Designing a minibinder against a four helix bundle protein

The target is a four helix bundle protein from the Parcubacteria group.

Target sequence: MLERAKAAYKMWLIVHRKMARSERFGIGDRIDALWLDLLDSLRKAAYASVSQKLPPLEEALRAVDAVRFFIQIAWESDLMAQSHFISLGKDIEEIGRMVGGWKRGILAKNPPRLQQDGKR

Starting binder: SIKEDLEFFAKKLAKRSGDNPEVKEFLKNYDINSDESIRRLLLLFDKYVYSEDGYDDPDFDEQ

Folding the sequences together gives this model.
């Protein structure tokens, strides 16, 4: 998962570098920051114990939503080429599905507030 | 490839839209080589797949 997210970010960097200056420092910088938030959240989730993975996974899903929302706006506003939007859109959709699945898998194994005592 | 990526969007749109007649009619006849058709596909995807509440995708079939 993290490797896929890093690969998608590298594609985003190519797109971001090619944006016109006014958009690059506006919506482009916002998308970049949100994408870095996604990567950082996934990194935190990877290193967290099973009982502590849910908060960073929820952060990752929020970042996925925000990136998706802003790349959609960028493309609809003709600030991003259609081919780039297709590639990045697919990547962010698949990342969101994998994060959501990871979250559901944790919830299925560790139902919230049943008997959570941290002792074994 | 861009065509494989477009097939991803079309497949997911078909799965998530259920029996929506607008989507079914579009998917029967859309031209994967037409920029207008591609644009329509991506807008329908936003409307019927991205507009769901939250990030809990009910389709947990990611492999």
């Amino acid at each position: 998962m993290l490797e896929r997210a890093k690969a998608a970010y590298k594609m985003w960097l190519i797109v971001h570098r090619k944006m016109a200056r006014s958009e690059r420092f506006g919506i482009g910088d916002r998308i970049d920051a949100l994408w870095l938030d996604l990567l950082d959240s996934l990194r935190k989730a990877a290193y967290a114990s099973v009982s502590q993975k849910l908060p960073p996974l929820e952060e990752a899903l929020r970042a996925v939503d925000a990136v998706r929302f802003f790349i959609q706006i960028a493309w609809e506003s003709d600030l991003m080429a259609q081919s780039h939007f297709i590639s990045l859109g697919k990547d962010i959709e698949e990342i969101g599905r994998m994060v959501g699945g990871w979250k559901r898998g944790i919830l299925a194994k560790n139902p919230p507030r049943l008997q959570q005592d941290g002792k074994r | 490839s861009i065509k494989e990526d477009l097939e991803f969007f079309a497949k997911k749109l078909a799965k998530r839209s259920g029996d929506n007649p607008e989507v079914k009619e579009f998917l029967k006849n859309y031209d994967i080589n037409s920029d207008e058709s591609i644009r329509r596909l991506l807008l329908l995807f936003d409307k019927y797949v991205y507009s769901e509440d939250g990030y809990d995708d009910p389709d947990f079939d990611e492999q």

None of these binders was made or tested, and all structures and binding effects are computed predictions.

1. Y55F+D56T changes two loop residues of the starting binder, the first parent sequence. Y55 rests on target L61, V64 and D65, while D56 forms a salt bridge with target K103. The predicted call is that the pair does little to binding. F55 touches only target D65, T56 makes no lasting contact, and binder D57 loses its backbone hydrogen bond to target R104. These losses leave the neutral result unexplained, and neither mutation is kept.

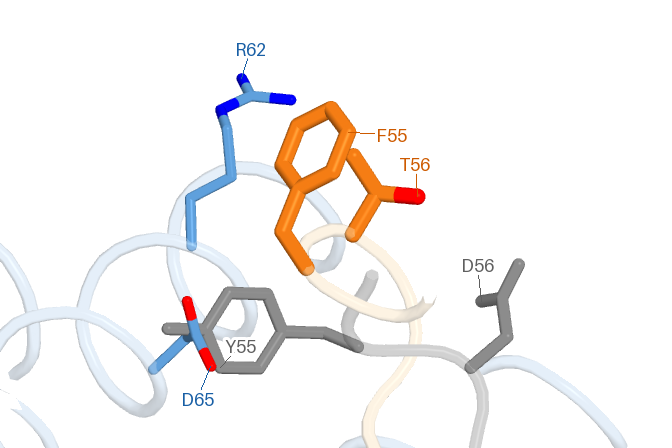
Y55F+D56T near target R62 and D65, with the old binder overlaid on the new pose, old side chains gray, new ones orange and target residues blue. Dashes in these pictures mark polar contacts in a single prediction; a bond that most other predictions lack is treated as absent in the text.

2. D35F+D57G replaces D35 in helix 3, which grazes target Q82, and loop residue D57, which has a backbone hydrogen bond to target R104. In this variant, the interaction is predicted to be greatly weakened. No reliable binding arrangement emerges, so contacts cannot explain why, although an exposed phenylalanine or a looser loop could be costly. The parent sequence stays.

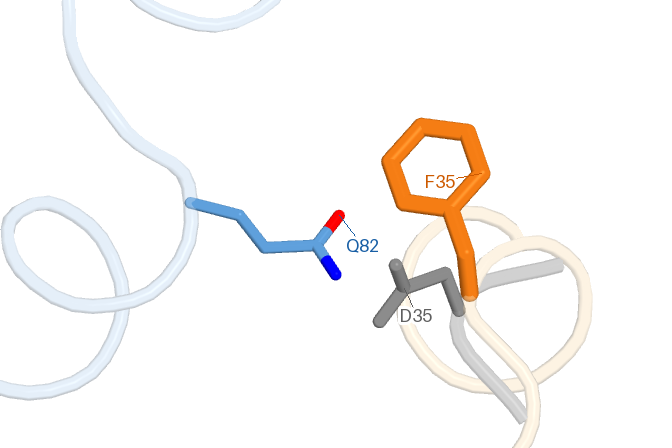
D35F near target Q82, with the variant overlaid on the earlier pose.

3. D46G+Y55W alters D46 in helix 3, which lies against target Q72 and near the like-charged E76, and Y55, on target L61, V64 and D65. Introduced into this binder, the pair is a large predicted improvement for binding. W55 contacts target L61, V64, R68, E93, G96 and R97, with a hydrogen bond to D65 and a backbone hydrogen bond to R104. G46 only brushes target Q72, which now hydrogen bonds with binder L42 and Y50. The broader ring probably covers this patch better, and removing the aspartate may relieve repulsion. Both mutations enter the parent sequence.

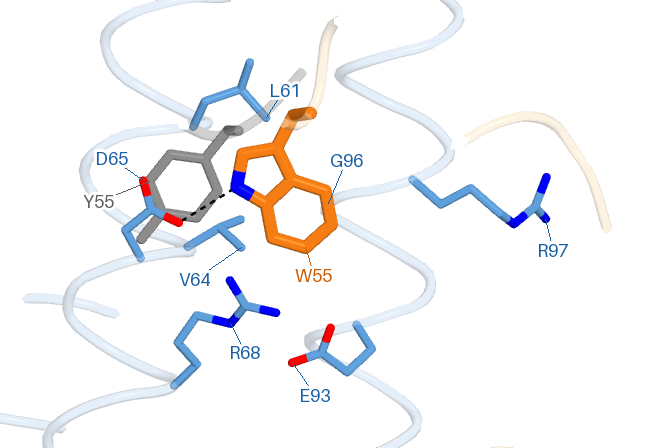
Y55W among target L61, V64, D65, R68, E93, G96 and R97.

4. I2E+D35E+E62D changes I2 in helix 1, which sits on target I86, D35, at the edge of target Q82, and loop residue E62, which skims target R97 and R104. The predicted call is enhanced binding. E2 still meets target I86, E35 hydrogen bonds to target Q82, and D62 has no stable contact. Glutamate's extra reach at position 35 may help, though its share cannot be separated. All three are carried forward.

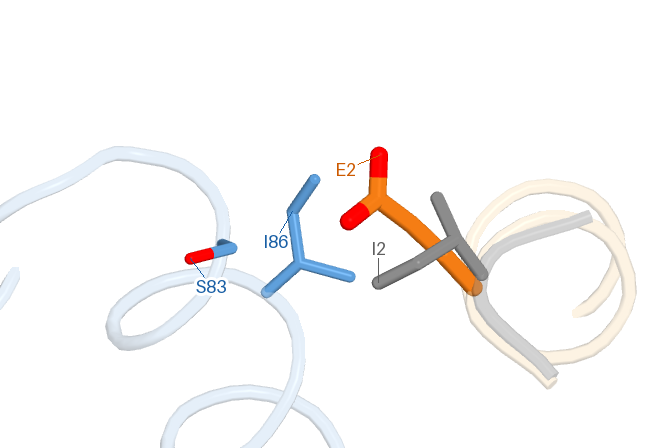
I2E beside target S83 and I86.

5. D5Q+L42F involves helices 1 and 3. D5 touches target I86 and forms a salt bridge with K90; L42 nestles among target W75, Q82, F85 and I86, with a backbone hydrogen bond to Q72. In this variant, the modelled interaction is weakened. Q5 contacts target I86, S87 and K90 without the salt bridge, F42 loses target Q82, and binder L43 leaves target W75. The rigid ring may fit less neatly than leucine, and the lost charge may contribute. Neither is kept.

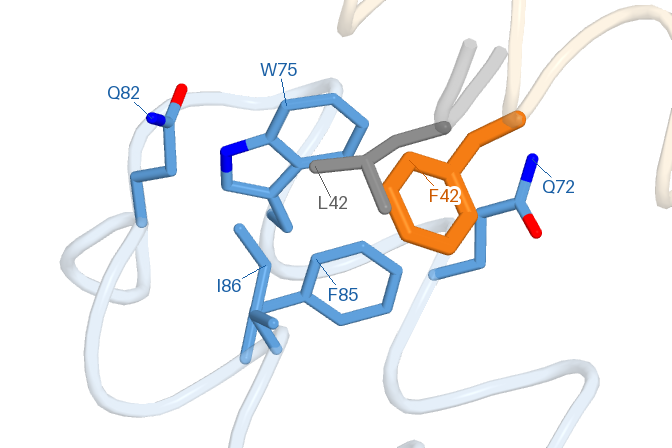
L42F with target Q72, W75, Q82, F85 and I86.

6. D5G+L42Q again replaces D5, the partner of target K90, and L42, on the hydrophobic patch around target F85. Introduced here, the pair is a large predicted setback for binding. G5 scarcely reaches target I86, while Q42 retains target Q72, W75 and F85 but loses Q82 and I86. A polar amide probably suits this patch poorly, and glycine may destabilize helix 1. The parent sequence stands.

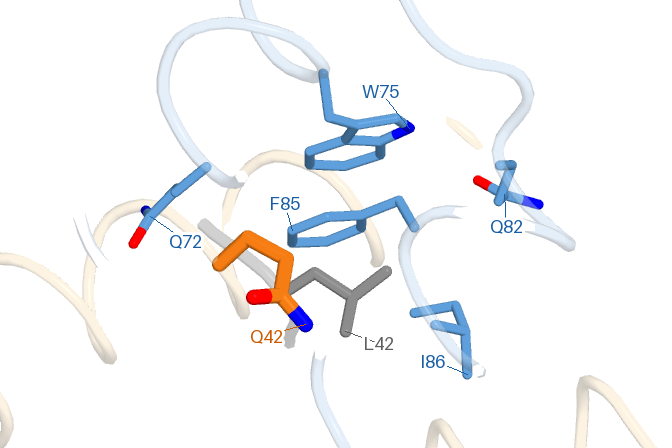
L42Q with target Q72, W75, Q82, F85 and I86.

7. I38V+L42V+D56Y changes I38 in helix 3, lightly touching target Q82 and I86, L42 on the same patch, and D56, bonded to target K103 and R104. The predicted call is sharply reduced binding. The complex is too uncertain to assign contacts. Valine may be too short at position 42, and tyrosine cannot form the salt bridge at 56. All three are dropped.

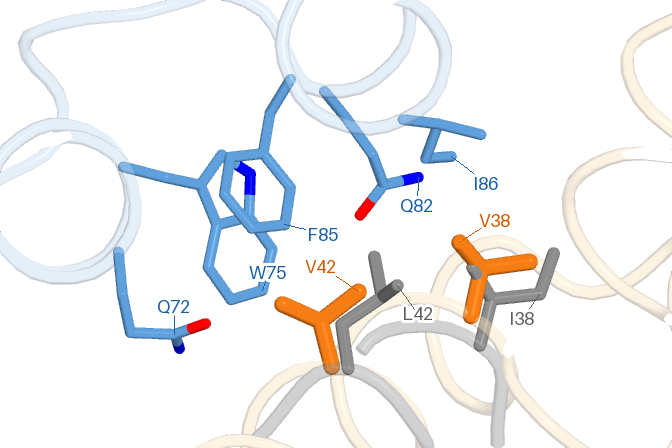
I38V+L42V near target Q72, W75, Q82, F85 and I86.

8. I38A+G54Y replaces I38, marginal to target Q82 and I86, and loop residue G54, which has no persistent contact. In this variant, the interaction is predicted to be strengthened. A38 only grazes target Q82, but Y54 lies against target E93 and hydrogen bonds to it. Binder Y50 and F9 also engage that glutamate, while binder D5 loses its salt bridge. The cluster around target E93 plausibly outweighs that loss, and alanine may favor the helix. Both join the parent sequence.

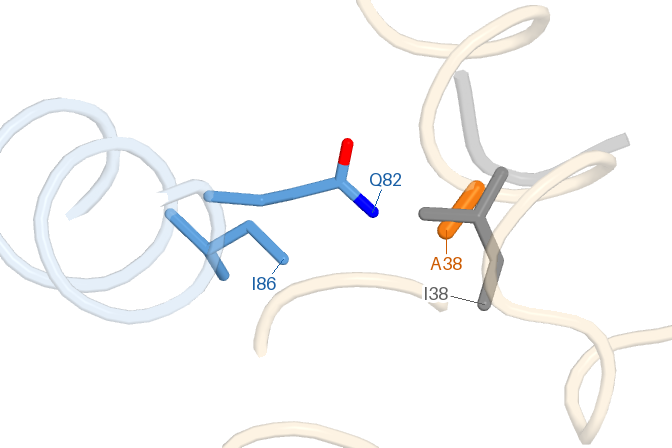
I38A beside target Q82 and I86.

9. L42R+Q63R changes L42, seated on target W75, Q82, F85 and I86, and the terminal Q63, which has no regular partner. Introduced into this binder, the pair is a severe setback for predicted binding. No dependable pose is found. A charge on the hydrophobic patch seems a likelier cause than the altered tail, and neither mutation is retained.

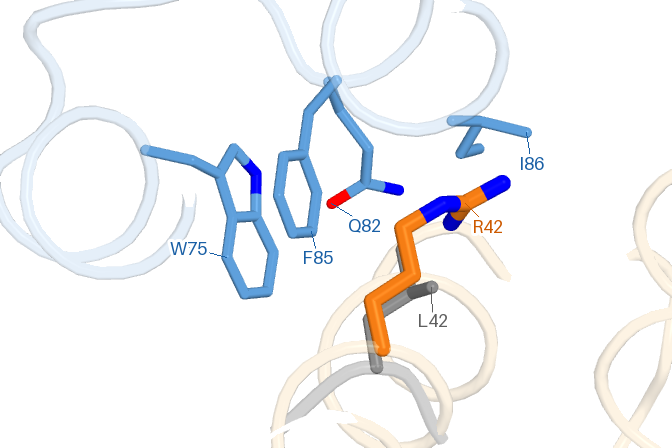
L42R near target W75, Q82, F85 and I86, with the variant overlaid on the earlier pose.

10. L6F+F60L alters L6 in helix 1, against target I86, and loop residue F60, against target R97. The predicted call is greatly reduced binding. F6 makes no steady contact, L60 hardly reaches target R97, and binder E2 also leaves target I86. Position 6 may lack room for a ring, whereas a flat ring at 60 may suit the arginine. The parent sequence is unchanged.

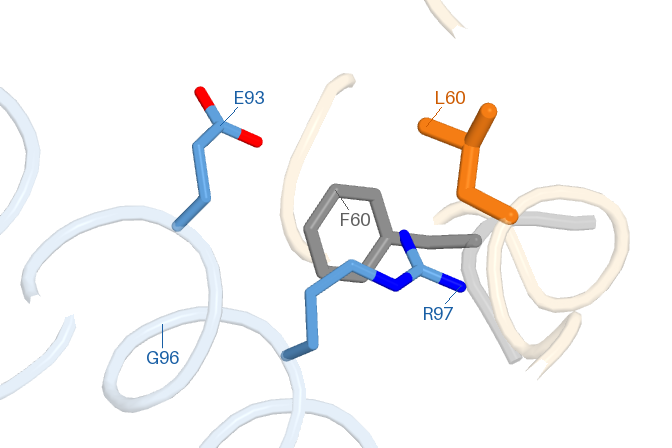
F60L near target E93, G96 and R97.

11. E35H+L43K changes two residues in helix 3: E35, with its backbone hydrogen bond to target Q82, and L43, on target W75 and E76. In this variant, the modelled interaction is roughly preserved. H35 keeps that bond and adds packing and further hydrogen bonding to target Q82, while K43 holds only target W75. Lysine's long carbon chain may stand in for leucine, or a gain may offset a loss. Neither is adopted.

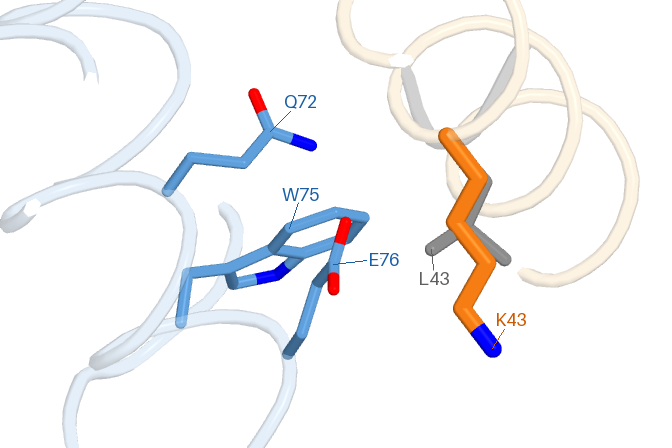
L43K near target Q72, W75 and E76.

12. L42Y+P58N replaces L42, among target W75, Q82, F85 and I86, and loop residue P58, which brushes target R104. Introduced here, the pair is a major predicted setback for binding. The binder cannot be placed with confidence, so any reason is tentative: tyrosine may be too bulky and polar, and losing proline may loosen the loop. Both are discarded.

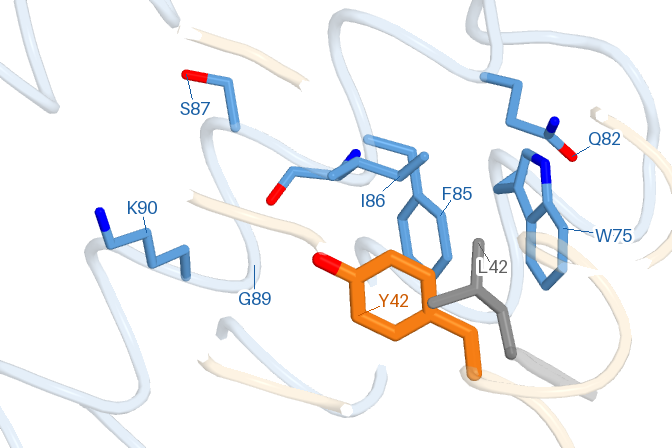
L42Y with target W75, Q82, F85, I86, S87, G89 and K90.

13. L6H+W55I changes L6, on target I86, and W55, which spans target L61, V64, R68, I92, E93 and G96 and hydrogen bonds to D65. The predicted call is much weaker binding. The binder shifts, H6 only skims target I86, and I55 has just a backbone hydrogen bond to target R104. Isoleucine probably cannot bridge the target helices as tryptophan does, and histidine may match the nonpolar contact poorly. The parent sequence stays.

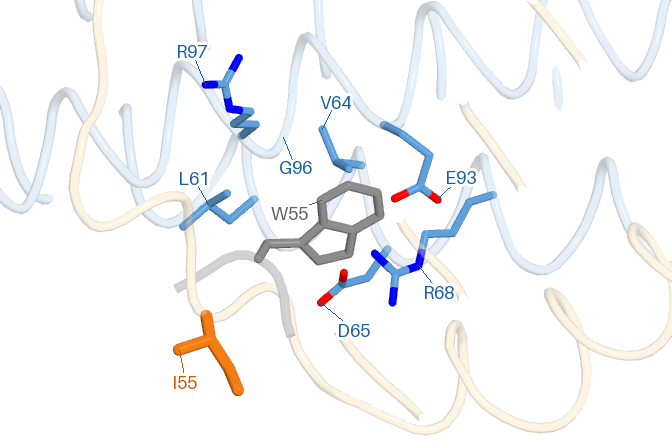
W55I among target L61, V64, D65, R68, E93, G96 and R97.

14. E35D+W55Y restores two starting residues, replacing E35, bonded to target Q82, and W55, spread from target L61 to G96. In this variant, the interaction is predicted to be greatly weakened. D35 barely reaches target Q82, and Y55 rests on target L61 alone. An aromatic ring by itself seems insufficient to replace tryptophan, although the shorter acid may share the blame. Neither is kept.

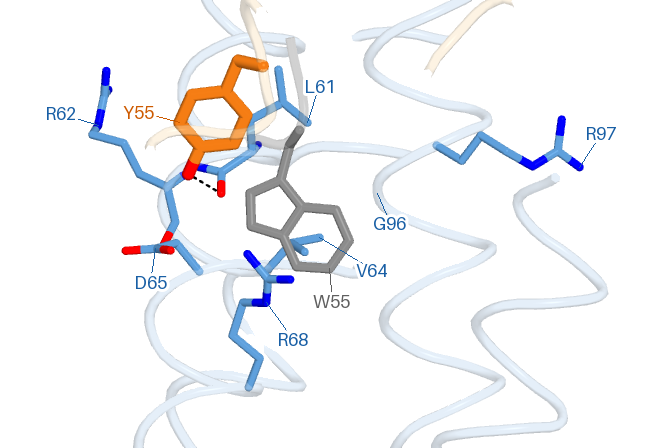
W55Y among target L61, R62, V64, D65, R68, G96 and R97.

15. F8Q+Y50Q alters F8 in helix 1, lying on target K90 and E93, and loop residue Y50, which contacts target R68 and hydrogen bonds to E93. Introduced into this binder, the pair is a large setback for computed binding. The pose moves, Q8 disengages, Q50 has only a backbone hydrogen bond to target R68, and binder W55 loses its hydrogen bond to target D65. The rings probably steady the binder by lying along long target side chains. Both mutations are dropped.

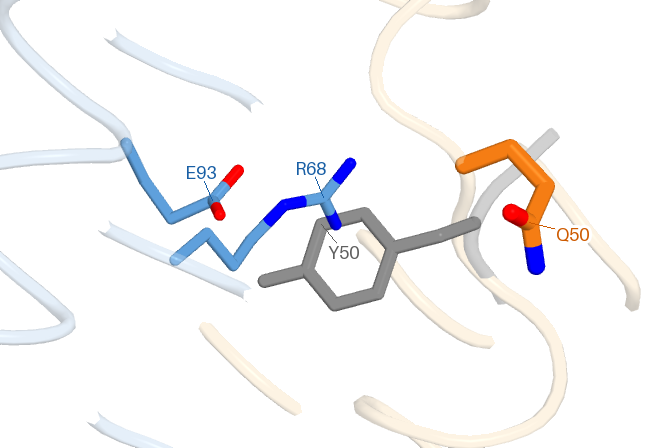
Y50Q beside target R68 and E93.

16. W55R+F60V replaces W55, on the patch around target V64 and I92, and F60, on target R97. The predicted call is strongly reduced binding. R55 touches target L61 and forms a salt bridge with E58, but approaches the like-charged R62. V60 contacts target R97, G100 and R104. These gains apparently cannot repay the loss of tryptophan's broad packing, and the parent sequence stands.

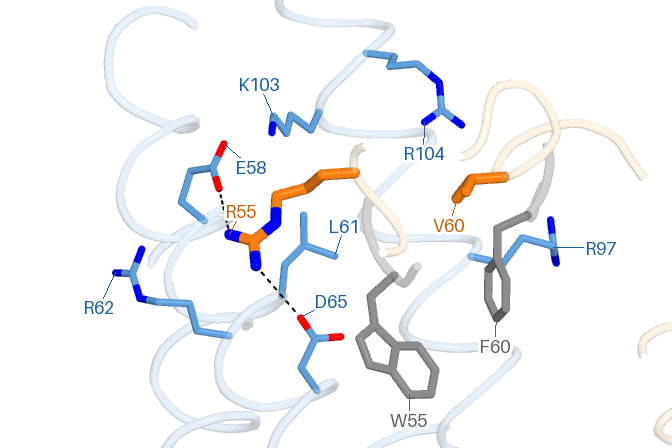
W55R+F60V near target E58, L61, R62, D65, R97, K103 and R104, with the old binder overlaid on the new pose.

17. R39K+P58K changes R39 in helix 3, against target W75, and P58, at the fringe of target R104. In this variant, the modelled interaction is much weakened. K39 still meets target W75, K58 has no lasting contact, and binder F9 and Y50 lose their links to target E93. Arginine's flat end may suit the tryptophan better, or proline may hold the loop in shape. Neither mutation is retained.

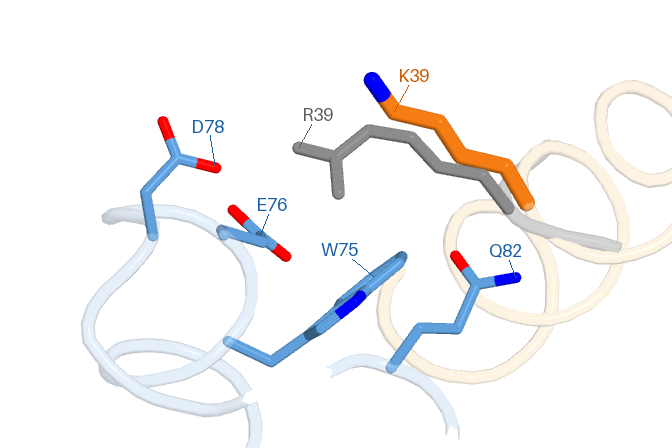
R39K near target W75, E76, D78 and Q82.

18. K12H+A38L+D57Y replaces three residues that only graze target E93, Q82 and R104, respectively. Introduced here, the set is a large predicted setback for binding. H12 and L38 remain marginal, while Y57 lies on target R97 and has a backbone hydrogen bond to R104. The binder shifts, however, losing the contacts of E2, F9 and E35 with target I86, E93 and Q82. The local gain may come at the expense of overall fit, and the set is not kept.

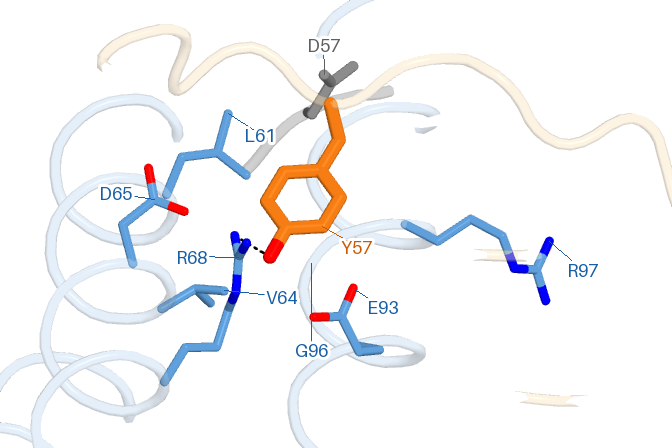
D57Y with target L61, V64, D65, R68, E93, G96 and R97, with the old binder overlaid on the new pose.

The best design is variant 8, which carries I2E+D35E+I38A+D46G+G54Y+Y55W+E62D. It has a confidently modelled interface and is predicted to bind far better than the starting binder.

Final binder: SEKEDLEFFAKKLAKRSGDNPEVKEFLKNYDINSEESARRLLLLFGKYVYSEDYWDDPDFDDQ

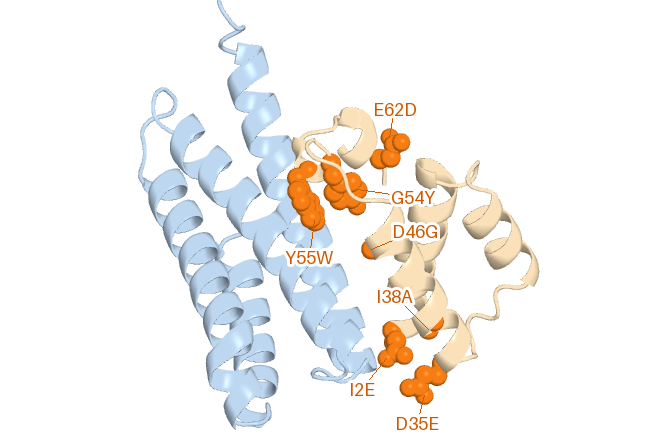
The final complex, with the target pale blue, the binder pale orange and side chains that differ from the start as orange spheres.

The predictions favor a binder with two anchors, although every variant combines mutations and individual roles are therefore inferred. One is leucine at position 42, on target W75, F85 and I86; variants with smaller, aromatic, polar or charged replacements all fare worse. The other is tryptophan at 55, reaching from target L61 and V64 to I92 and G96 while hydrogen bonding to D65.

Around these anchors, the models favor aromatic binder residues F8, F9, Y50 and Y54 near target E93, with the tyrosines supplying hydrogen bonds. They also favor retaining binder L6, R39, D56, P58 and F60, with a small residue at 38 and a polar one at 35 that reaches target Q82. They argue against an acid at 46 beside target E76, against trading interface rings for small or polar side chains, and against new peripheral contacts that displace the rest of the binder.